Engineer: What stands out on the target's surface here?

Analyst: A phenylalanine, greasy and aromatic, on a helix that also carries glutamates, a histidine and an arginine. The target is an HTH arsR-type domain-containing protein from Sphingomonadaceae, and the binder is a nanobody. The structures and the binding verdicts are all computed, not measured, so whether any design really binds is unknown.

Engineer: Here are the two starting sequences, each numbered straight along its chain.

Target: MNALQVMSALAQTSRFEAFRVLVDALPEGMASSDIAAAIDTTPNTMSAHLAILERAGLVSSEKIGRSVIYRAETSTAEGLSEFLAHACQRGRTARKRHPAA

Starting nanobody: QVQLVESGGGLVQAGGSLRLSCAASGRTDLTFAMGWFRQAQGKEREFVATISLSGGRTYYTNSVKGRFTISRDDATNTVYLQMNSLKPEDTAIYYCAASNDVNKRRLRIVSAYDYWGQGTQVTVSS

A model of the two together, with the target as the first chain:
């Protein structure tokens, strides 16, 4: 997913909180019901949020026994951080130091 | 739409060197990485090397480490592959590719690359 798609997926309070909770739960991950309880939202709403996050590559899921376990994909968030930092660096390196007035 | 134009392929003796170039143009504002893949006759396209836009992260397949160097000129949106100590097994069509996917773990995967060049033939004779 590109940088805009990743930012769009994180640009909602519950999705951002779910992502943060899943980062803190690495490497074990969490079931959807536990994530929903942790951020005080309904199971249906959490399922919709997790689908959006998974489509953007911010979380992954794995079936372990009879449970579906979600984990944060920090490599996607780290890639977004790198992309934004590079954009800011081009702005700084493209501007030369100006003489003091 | 990103357009990729490769150059630098050719015929070379084993032990020789070639430098491949790939110029990117078009809508490059979301490009996260550029890299090189190769396809030998009768084989699947395989990862060779990739570089992130920051220029700080490079990745190589094991068979080319120490022999190939990927680099980027940010000002011209051009990526280079310096290929030294070439072997007959390096013979392939080399493709430049670009990815908008920010997931760094997918940079070695063909399906993560959205844009491809036409390919340039590299032939290494023994």
């Amino acid at each position: 997913m590109n940088a805009l798609q990743v930012m769009s997926a994180l640009a909602q309070t519950s999705r951002f909180e779910a992502f943060r909770v899943l980062v803190d739960a690495l490497p074990e991950g969490m079931a959807s019901s536990d994530i929903a309880a942790a951020i005080d939202t309904t199971p249906n709403t959490m399922s919709a949020h997790l689908a959006i996050l998974e489509r953007a590559g911010l979380v992954s899921s794995e079936k372990i026994g009879r449970s579906v376990i979600y984990r944060a994909e920090t490599s996607t968030a780290e890639g977004l951080s790198e992309f934004l930092a590079h954009a800011c660096q081009r702005g700084r390196t493209a501007r030369k130091r100006h003489p003091a007035a | 739409q990103v357009q990729l134009v490769e150059s630098g392929g050719g015929l070379v003796q084993a032990g020789g060197s070639l430098r491949l170039s790939c110029a990117a143009s078009g809508r490059t504002d979301l490009t996260f990485a550029m890299g090189w893949f190769r396809q030998a006759q009768g084989k699947e396209r395989e990862f060779v090397a990739t570089i992130s836009l920051s220029g700080g992260r490079t990745y190589y397949t094991n068979s080319v480490k120490g022999r190939f160097t990927i680099s980027r000129d940010d000002a011209t949106n051009t990526v280079y592959l310096q290929m030294n100590s070439l072997k007959p097994e390096d013979t392939a069509i080399y493709y430049c590719a670009a990815s908008n996917d920010v997931n760094k773990r997918r940079l070695r995967i063909v399906s993560a690359y959205d844009y491809w060049g036409q390919g340039t033939q590299v032939t290494v004779s023994s």

Analyst: That phenylalanine is F83 of the target. In the starting model, binder F32 in CDR1 lies against it and G79. Binder R57 in CDR2 pairs with target E82, framework D74 pairs with target R90, and CDR3 runs along target M1, A3 and the S75 to G79 stretch. This starting design is the first template.

Engineer: Begin at the phenylalanine contact, with F32K. Is that mutant a gain or a loss for binding, in your view?

Analyst: F32 rests on target G79 and F83. The swap is seemingly a loss, and a large one, by prediction, so the template stays. K32 has no reliably modelled position, so its contacts can't be read. Trading an aromatic ring for a flexible charged chain probably gives up the greasy contact with F83.

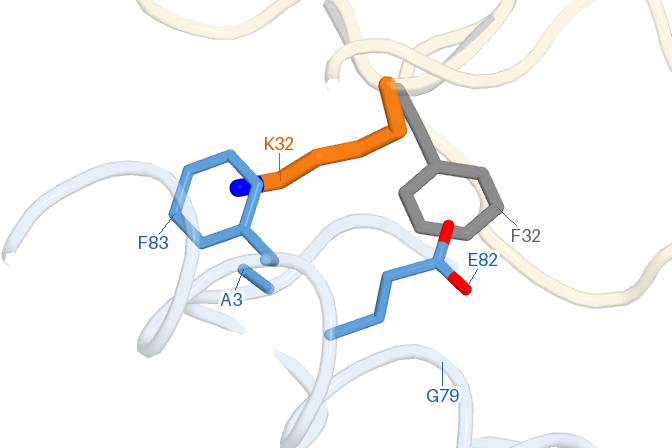
F32K laid onto the earlier design's pose, with the old side chain gray, the new one orange and target residues A3, G79, E82 and F83 blue. Each close-up shows one of several predicted models, with close polar atoms joined by dashes; some don't hold up in repeat predictions, and the text doesn't count them.

Engineer: Next, K104F in CDR3. Is it harmful or helpful?

Analyst: K104 forms a salt bridge with target E78 and lies against G79. The swap is helpful, apparently: the mutant is predicted to be plainly better and becomes the template. Yet F104 shows no lasting contact of its own, and the salt bridge is gone. Nearby, binder V102 now also touches target T76. These contacts don't really explain the gain.

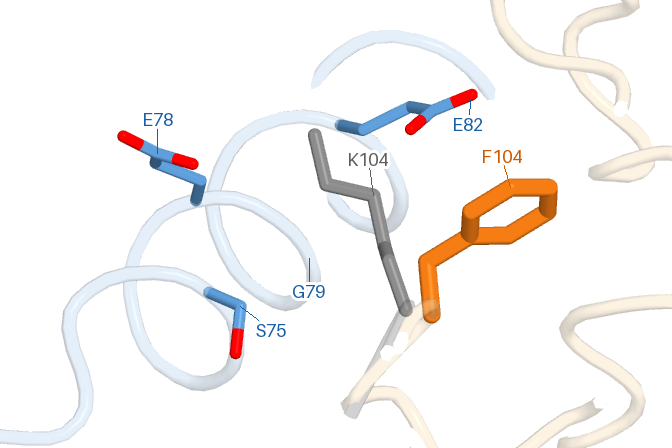
K104F, shown with target residues S75, E78, G79 and E82.

Engineer: With K104F carried forward, take its neighbor: N103I. Does it leave the target bound more firmly than the template does?

Analyst: N103, also in CDR3, touches target S75 and T76 and hydrogen-bonds to T76. The prediction is no, far less firmly, and the template stays. I103 still touches T76, but the hydrogen bond is lost, as are V102's contact with T76 and R105's with S75. A likely reason is that isoleucine's side chain can't hydrogen-bond to this polar patch.

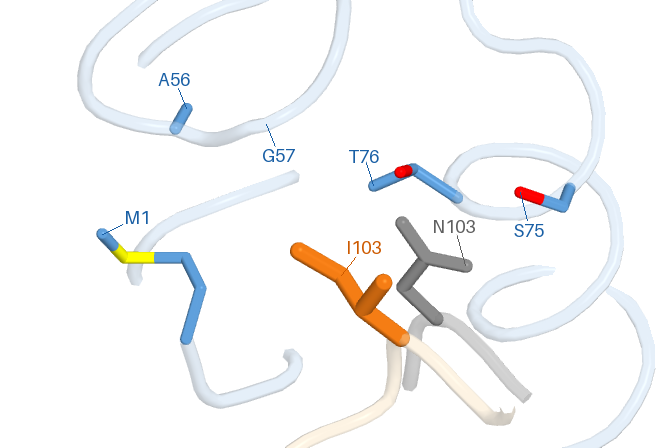
N103I, shown with target residues M1, A56, G57, S75 and T76.

Engineer: Back to CDR1 with F32S. Would you expect it to help the binder engage the target?

Analyst: In this template F32 covers target G79, E82 and F83. No, predicted engagement seems unaffected, and the template stays. S32 only grazes F83, and binder S52 and S54 lose their hydrogen bonds to E82. Meanwhile F104 settles against target S75, E78 and G79, which may offset what the small serine gives up.

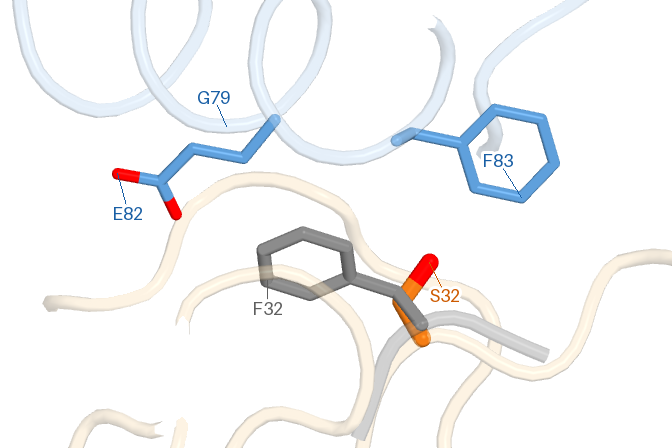
F32S, shown with target residues G79, E82 and F83.

Engineer: Quick sanity check on I109T, further along CDR3: gain, loss or wash?

Analyst: I109 has no lasting contact with the target. Wash, by prediction, and the template stays. T109 has none either, so a change in polarity here probably goes unnoticed by the target.

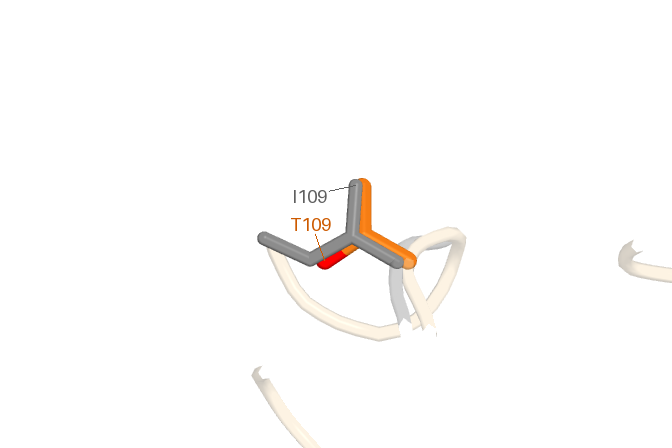
I109T, with no target residue close enough to be drawn.

Engineer: Now CDR2, with L53H. Is the mutant an upgrade or a downgrade for binding?

Analyst: L53 just brushes target H86. A downgrade, and a large one, in the predictions; the template stays. H53 can't be placed with confidence, and so slight an original contact doesn't account for so big a drop.

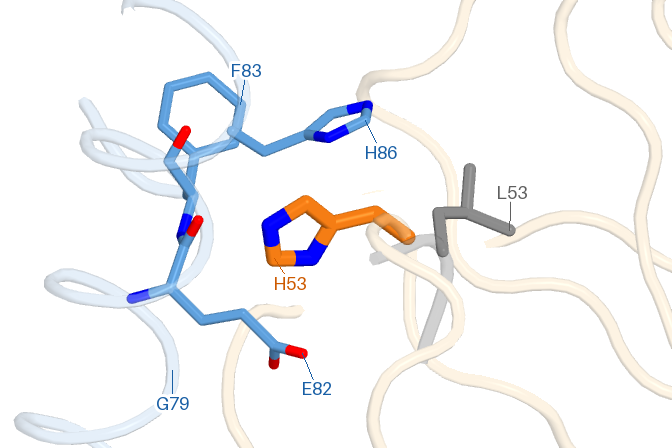
L53H, shown with target residues G79, E82, F83 and H86.

Engineer: One position earlier in CDR2, S52T. Gain or loss?

Analyst: S52 hydrogen-bonds to target E82. Seemingly a gain, a plain one by prediction, so this mutant becomes the template, now carrying K104F and S52T. T52 itself has no lasting contact, and the hydrogen bonds from S52 and S54 to E82 disappear, along with F32's touch on E82. In exchange, R57 lies closer along E82, and F104 rests on S75 and E78. The benefit therefore looks indirect, perhaps through those neighbors.

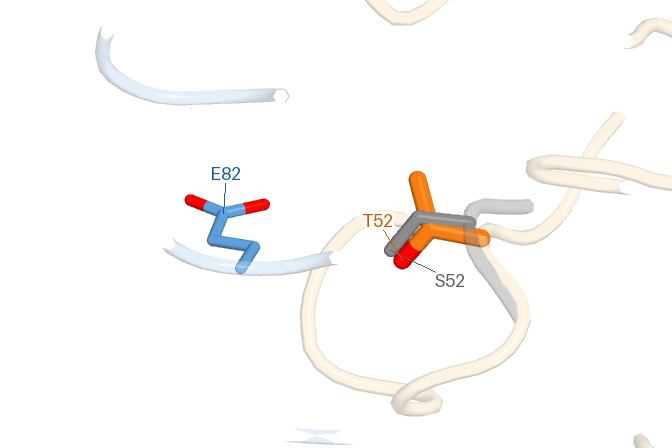
S52T, shown with target residue E82.

Engineer: On that new template, try a bigger aromatic: F32W. Harmful or helpful?

Analyst: F32 sits on target G79 and F83. Harmful, apparently, with a far worse prediction, and the template stays. W32 reaches E82, F83 and H86, and R57 gains a salt bridge with E78, but F104 loses G79. More contact at this position doesn't bring a better result; the larger ring may crowd its surroundings.

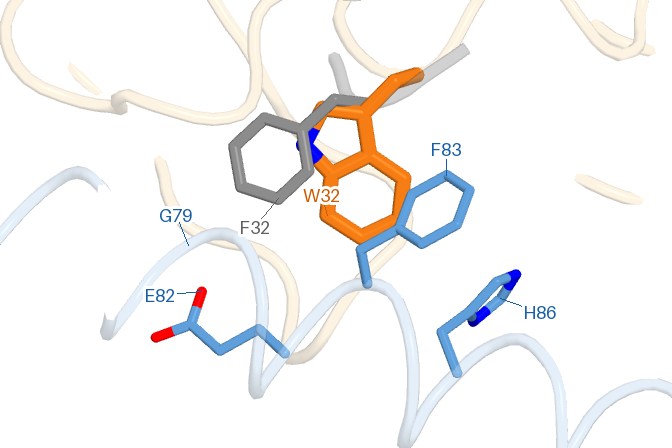
F32W, shown with target residues G79, E82, F83 and H86.

Engineer: Return to CDR3 with N103R. Is the target held more firmly than by the template?

Analyst: N103 now hydrogen-bonds to both S75 and T76 and also lies against T76. No, far less firmly, the model predicts, and the template stays. R103 keeps its touch on T76 but neither hydrogen bond, and the salt bridge between binder D74 and target R90 is lost too. The long, charged side chain probably suits this small polar patch poorly.

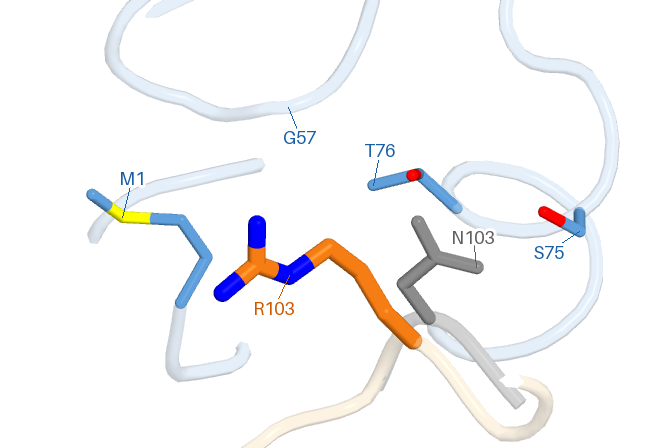
N103R, shown with target residues M1, G57, S75 and T76.

Engineer: F104H, at the position that was once lysine. Should it help the binder engage the target?

Analyst: F104 covers target S75, E78 and G79. No, engagement seems unaffected in the predictions, and the template stays. H104 keeps S75 and gains a hydrogen bond to E78 while giving up G79. Histidine is also aromatic but more polar, so the new bond may make up for the lost contact.

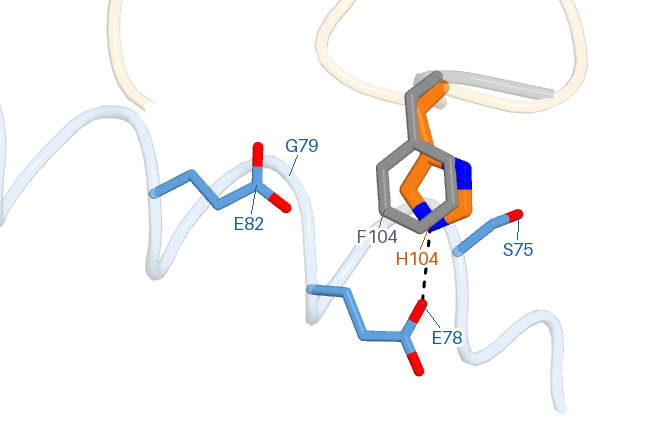
F104H, shown with target residues S75, E78, G79 and E82.

Engineer: A gentler change at the asparagine, N103S: gain, loss or wash?

Analyst: N103 has its hydrogen bonds to S75 and T76 and its contact with T76. Loss, a plain one by prediction, and the template stays. S103 keeps the bond to S75 and the touch on T76, but not the bond to T76. R105 picks up a salt bridge with target E73, which doesn't rescue the mutant. Serine is polar but shorter, so it probably does only part of the job.

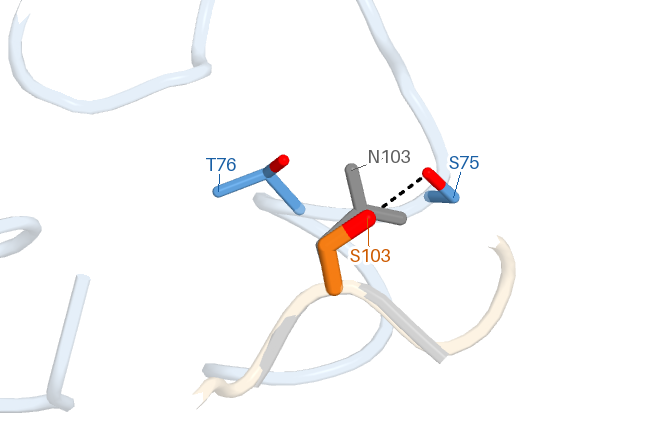
N103S, shown with target residues S75 and T76.

Engineer: What about that arginine in CDR3: is R105A an upgrade or a downgrade?

Analyst: In the template, R105 lies against target S75. Neither; a sideways move, as predicted, and the template stays. A105 scarcely reaches S75, which suggests the long charged side chain contributes little here.

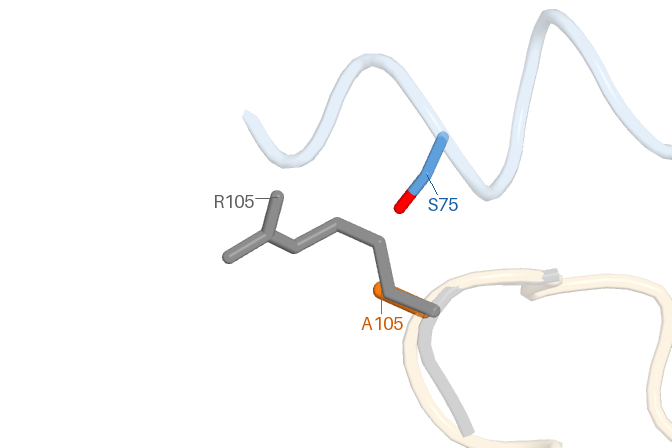
R105A, shown with target residue S75.

Engineer: L53R puts a charge in CDR2. Gain or loss?

Analyst: L53 makes only a marginal contact with target H86. Seemingly a loss, a plain one by prediction, and the template stays. R53 makes fuller contact with H86, but its positive charge sits close to that of target R90, and F104 loses G79. Repulsion between like charges is a plausible reason.

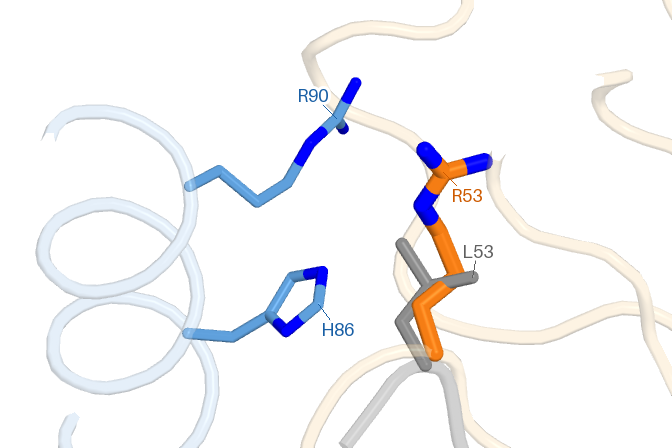
L53R, shown with target residues H86 and R90.

Engineer: And removing a charge, with R57I in CDR2: harmful or helpful?

Analyst: R57 lies along target E82 and forms a salt bridge with it. Harmful, apparently; the prediction is plainly worse and the template stays. I57 has no lasting contact, and F104 loses G79, though S54 regains a hydrogen bond to E82. An uncharged, greasy side chain can't pair with a glutamate, which probably matters here.

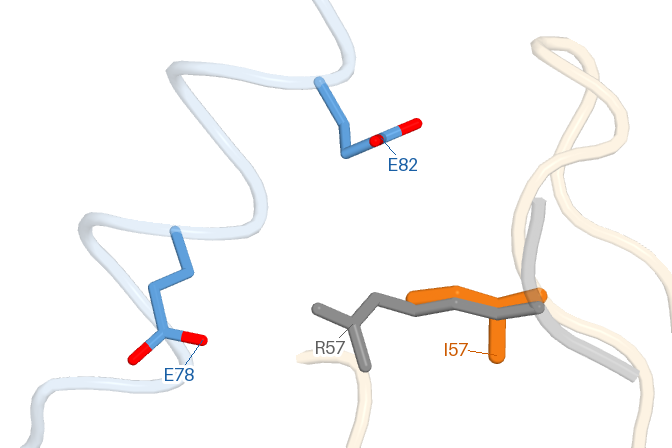
R57I, shown with target residues E78 and E82.

Engineer: R57N keeps some polarity. Does it bind more firmly than the template?

Analyst: The same contact and salt bridge with E82 are at stake. No, less firmly, by a plain margin in the predictions, and the template stays. N57 does hydrogen-bond to E82, T52 does too, and F32 touches E82 again. Even so, the mutant falls short, so the positive charge itself seems to count.

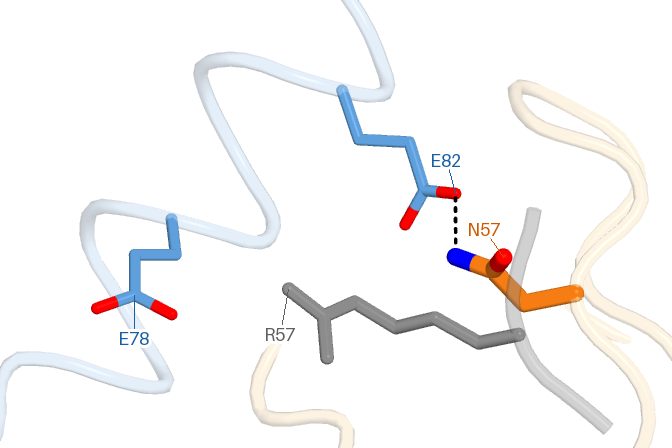
R57N, shown with target residues E78 and E82.

Engineer: N103G strips the side chain away. Would you expect it to help?

Analyst: N103 supplies the hydrogen bonds to S75 and T76. No, it should hinder engagement, with a far worse prediction, and the template stays. G103 makes only faint contact with either residue. With no side chain, glycine can't replace those bonds.

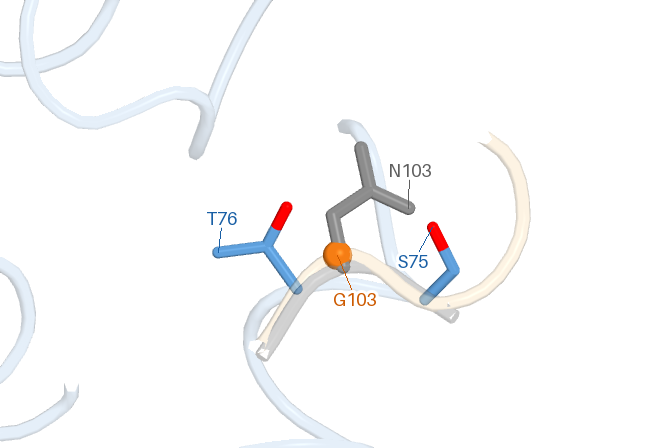
N103G, shown with target residues S75 and T76.

Engineer: R105L trades the charge for a greasy chain. Gain, loss or wash?

Analyst: R105 touches target S75. Wash, by prediction, and the template stays. L105 touches S75 as well, so the charge appears dispensable at this position.

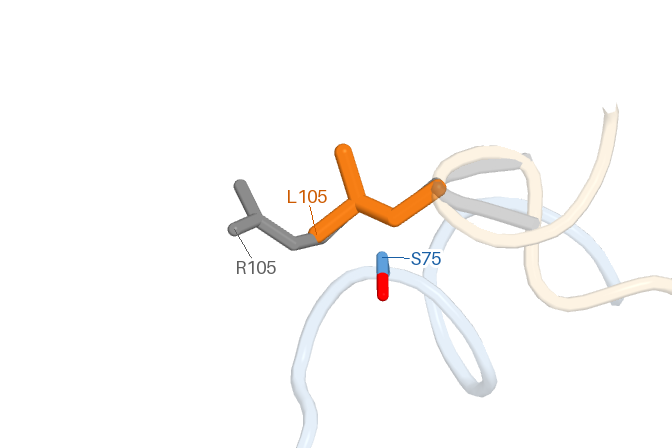
R105L, shown with target residue S75.

Engineer: F32Q, then: an upgrade or a downgrade for binding?

Analyst: F32 rests on target G79 and F83. A downgrade, a large one in the predictions, and the template stays. Q32 still meets F83 but not G79, and R57 loses its close contact along E82. A polar, non-aromatic chain is probably a poorer partner for F83, though the earlier level result for F32S keeps that from being a firm rule.

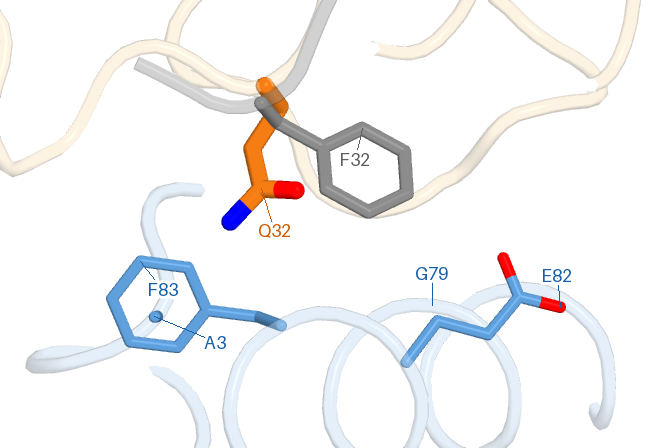
F32Q, shown with target residues A3, G79, E82 and F83.

Engineer: D101E, at the start of the CDR3 contact. Gain or loss?

Analyst: The side chain of D101 hydrogen-bonds to the backbone of target M1. Seemingly neither; a wash, by prediction, and the template stays. E101 makes the same bond, and N103 adds a touch on S75. The two acids share a charge and differ by little in length, which fits the level result.

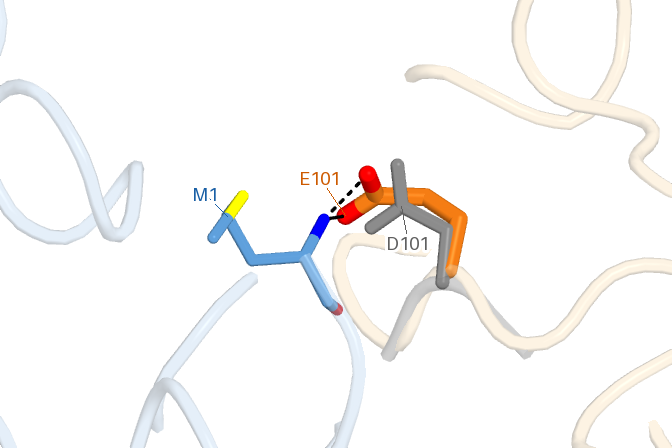
D101E, shown with target residue M1.

Engineer: So which design comes out best overall?

Analyst: The template carrying K104F and S52T. It is predicted to be far better than the starting design, with moderate confidence in its modelled interface.

Best design: QVQLVESGGGLVQAGGSLRLSCAASGRTDLTFAMGWFRQAQGKEREFVATITLSGGRTYYTNSVKGRFTISRDDATNTVYLQMNSLKPEDTAIYYCAASNDVNFRRLRIVSAYDYWGQGTQVTVSS

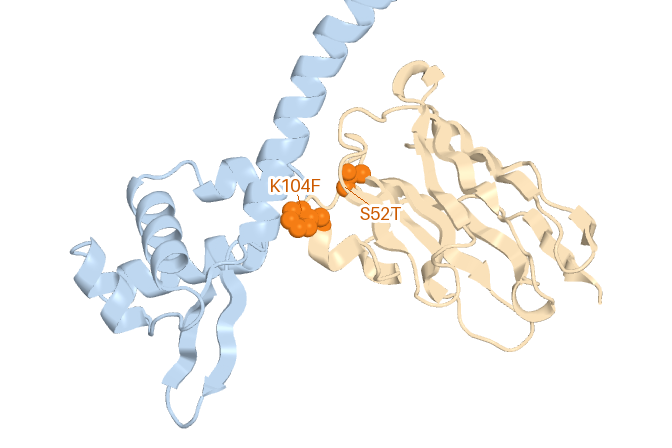
The whole final complex, with the target pale blue, the binder pale orange and the side chains that differ from the start as orange spheres.

Engineer: What does this target want from a binder, then?

Analyst: The predictions most clearly favor asparagine at binder position 103, hydrogen-bonded to target S75 and T76. Serine keeps one of those bonds and does worse; isoleucine, arginine and glycine keep neither and do far worse. At position 57 they favor a positive charge facing target E82, since asparagine's hydrogen bond falls short and isoleucine offers nothing.

Engineer: And around F83?

Analyst: Phenylalanine at position 32 is the safe choice. Lysine, glutamine and tryptophan all fare far worse. Serine comes out level, but on the template before S52T, so neither size nor polarity gives a clean rule. At position 53, keep leucine: histidine and arginine both lose, although leucine's own contact is too slight to explain why.

Engineer: Where is there freedom?

Analyst: At 104, phenylalanine is favored over lysine, and histidine does as well as phenylalanine, so an aromatic ring suits the surface around S75 and E78. At 52, threonine is favored over serine, seemingly through its neighbors. Position 101 accepts either acid beside M1's backbone, 105 tolerates losing its charge, and 109 tolerates threonine. The D74 pairing with target R90 looks worth keeping, but no swap tests it directly.

Engineer: And what should a designer avoid?

Analyst: The predictions advise against removing the hydrogen bonds at 103, removing the positive charge at 57, or adding one at 53 near target R90. They also warn against judging by contact alone: F32W touches more of the helix and fares far worse, while K104F gives up a salt bridge and comes out ahead.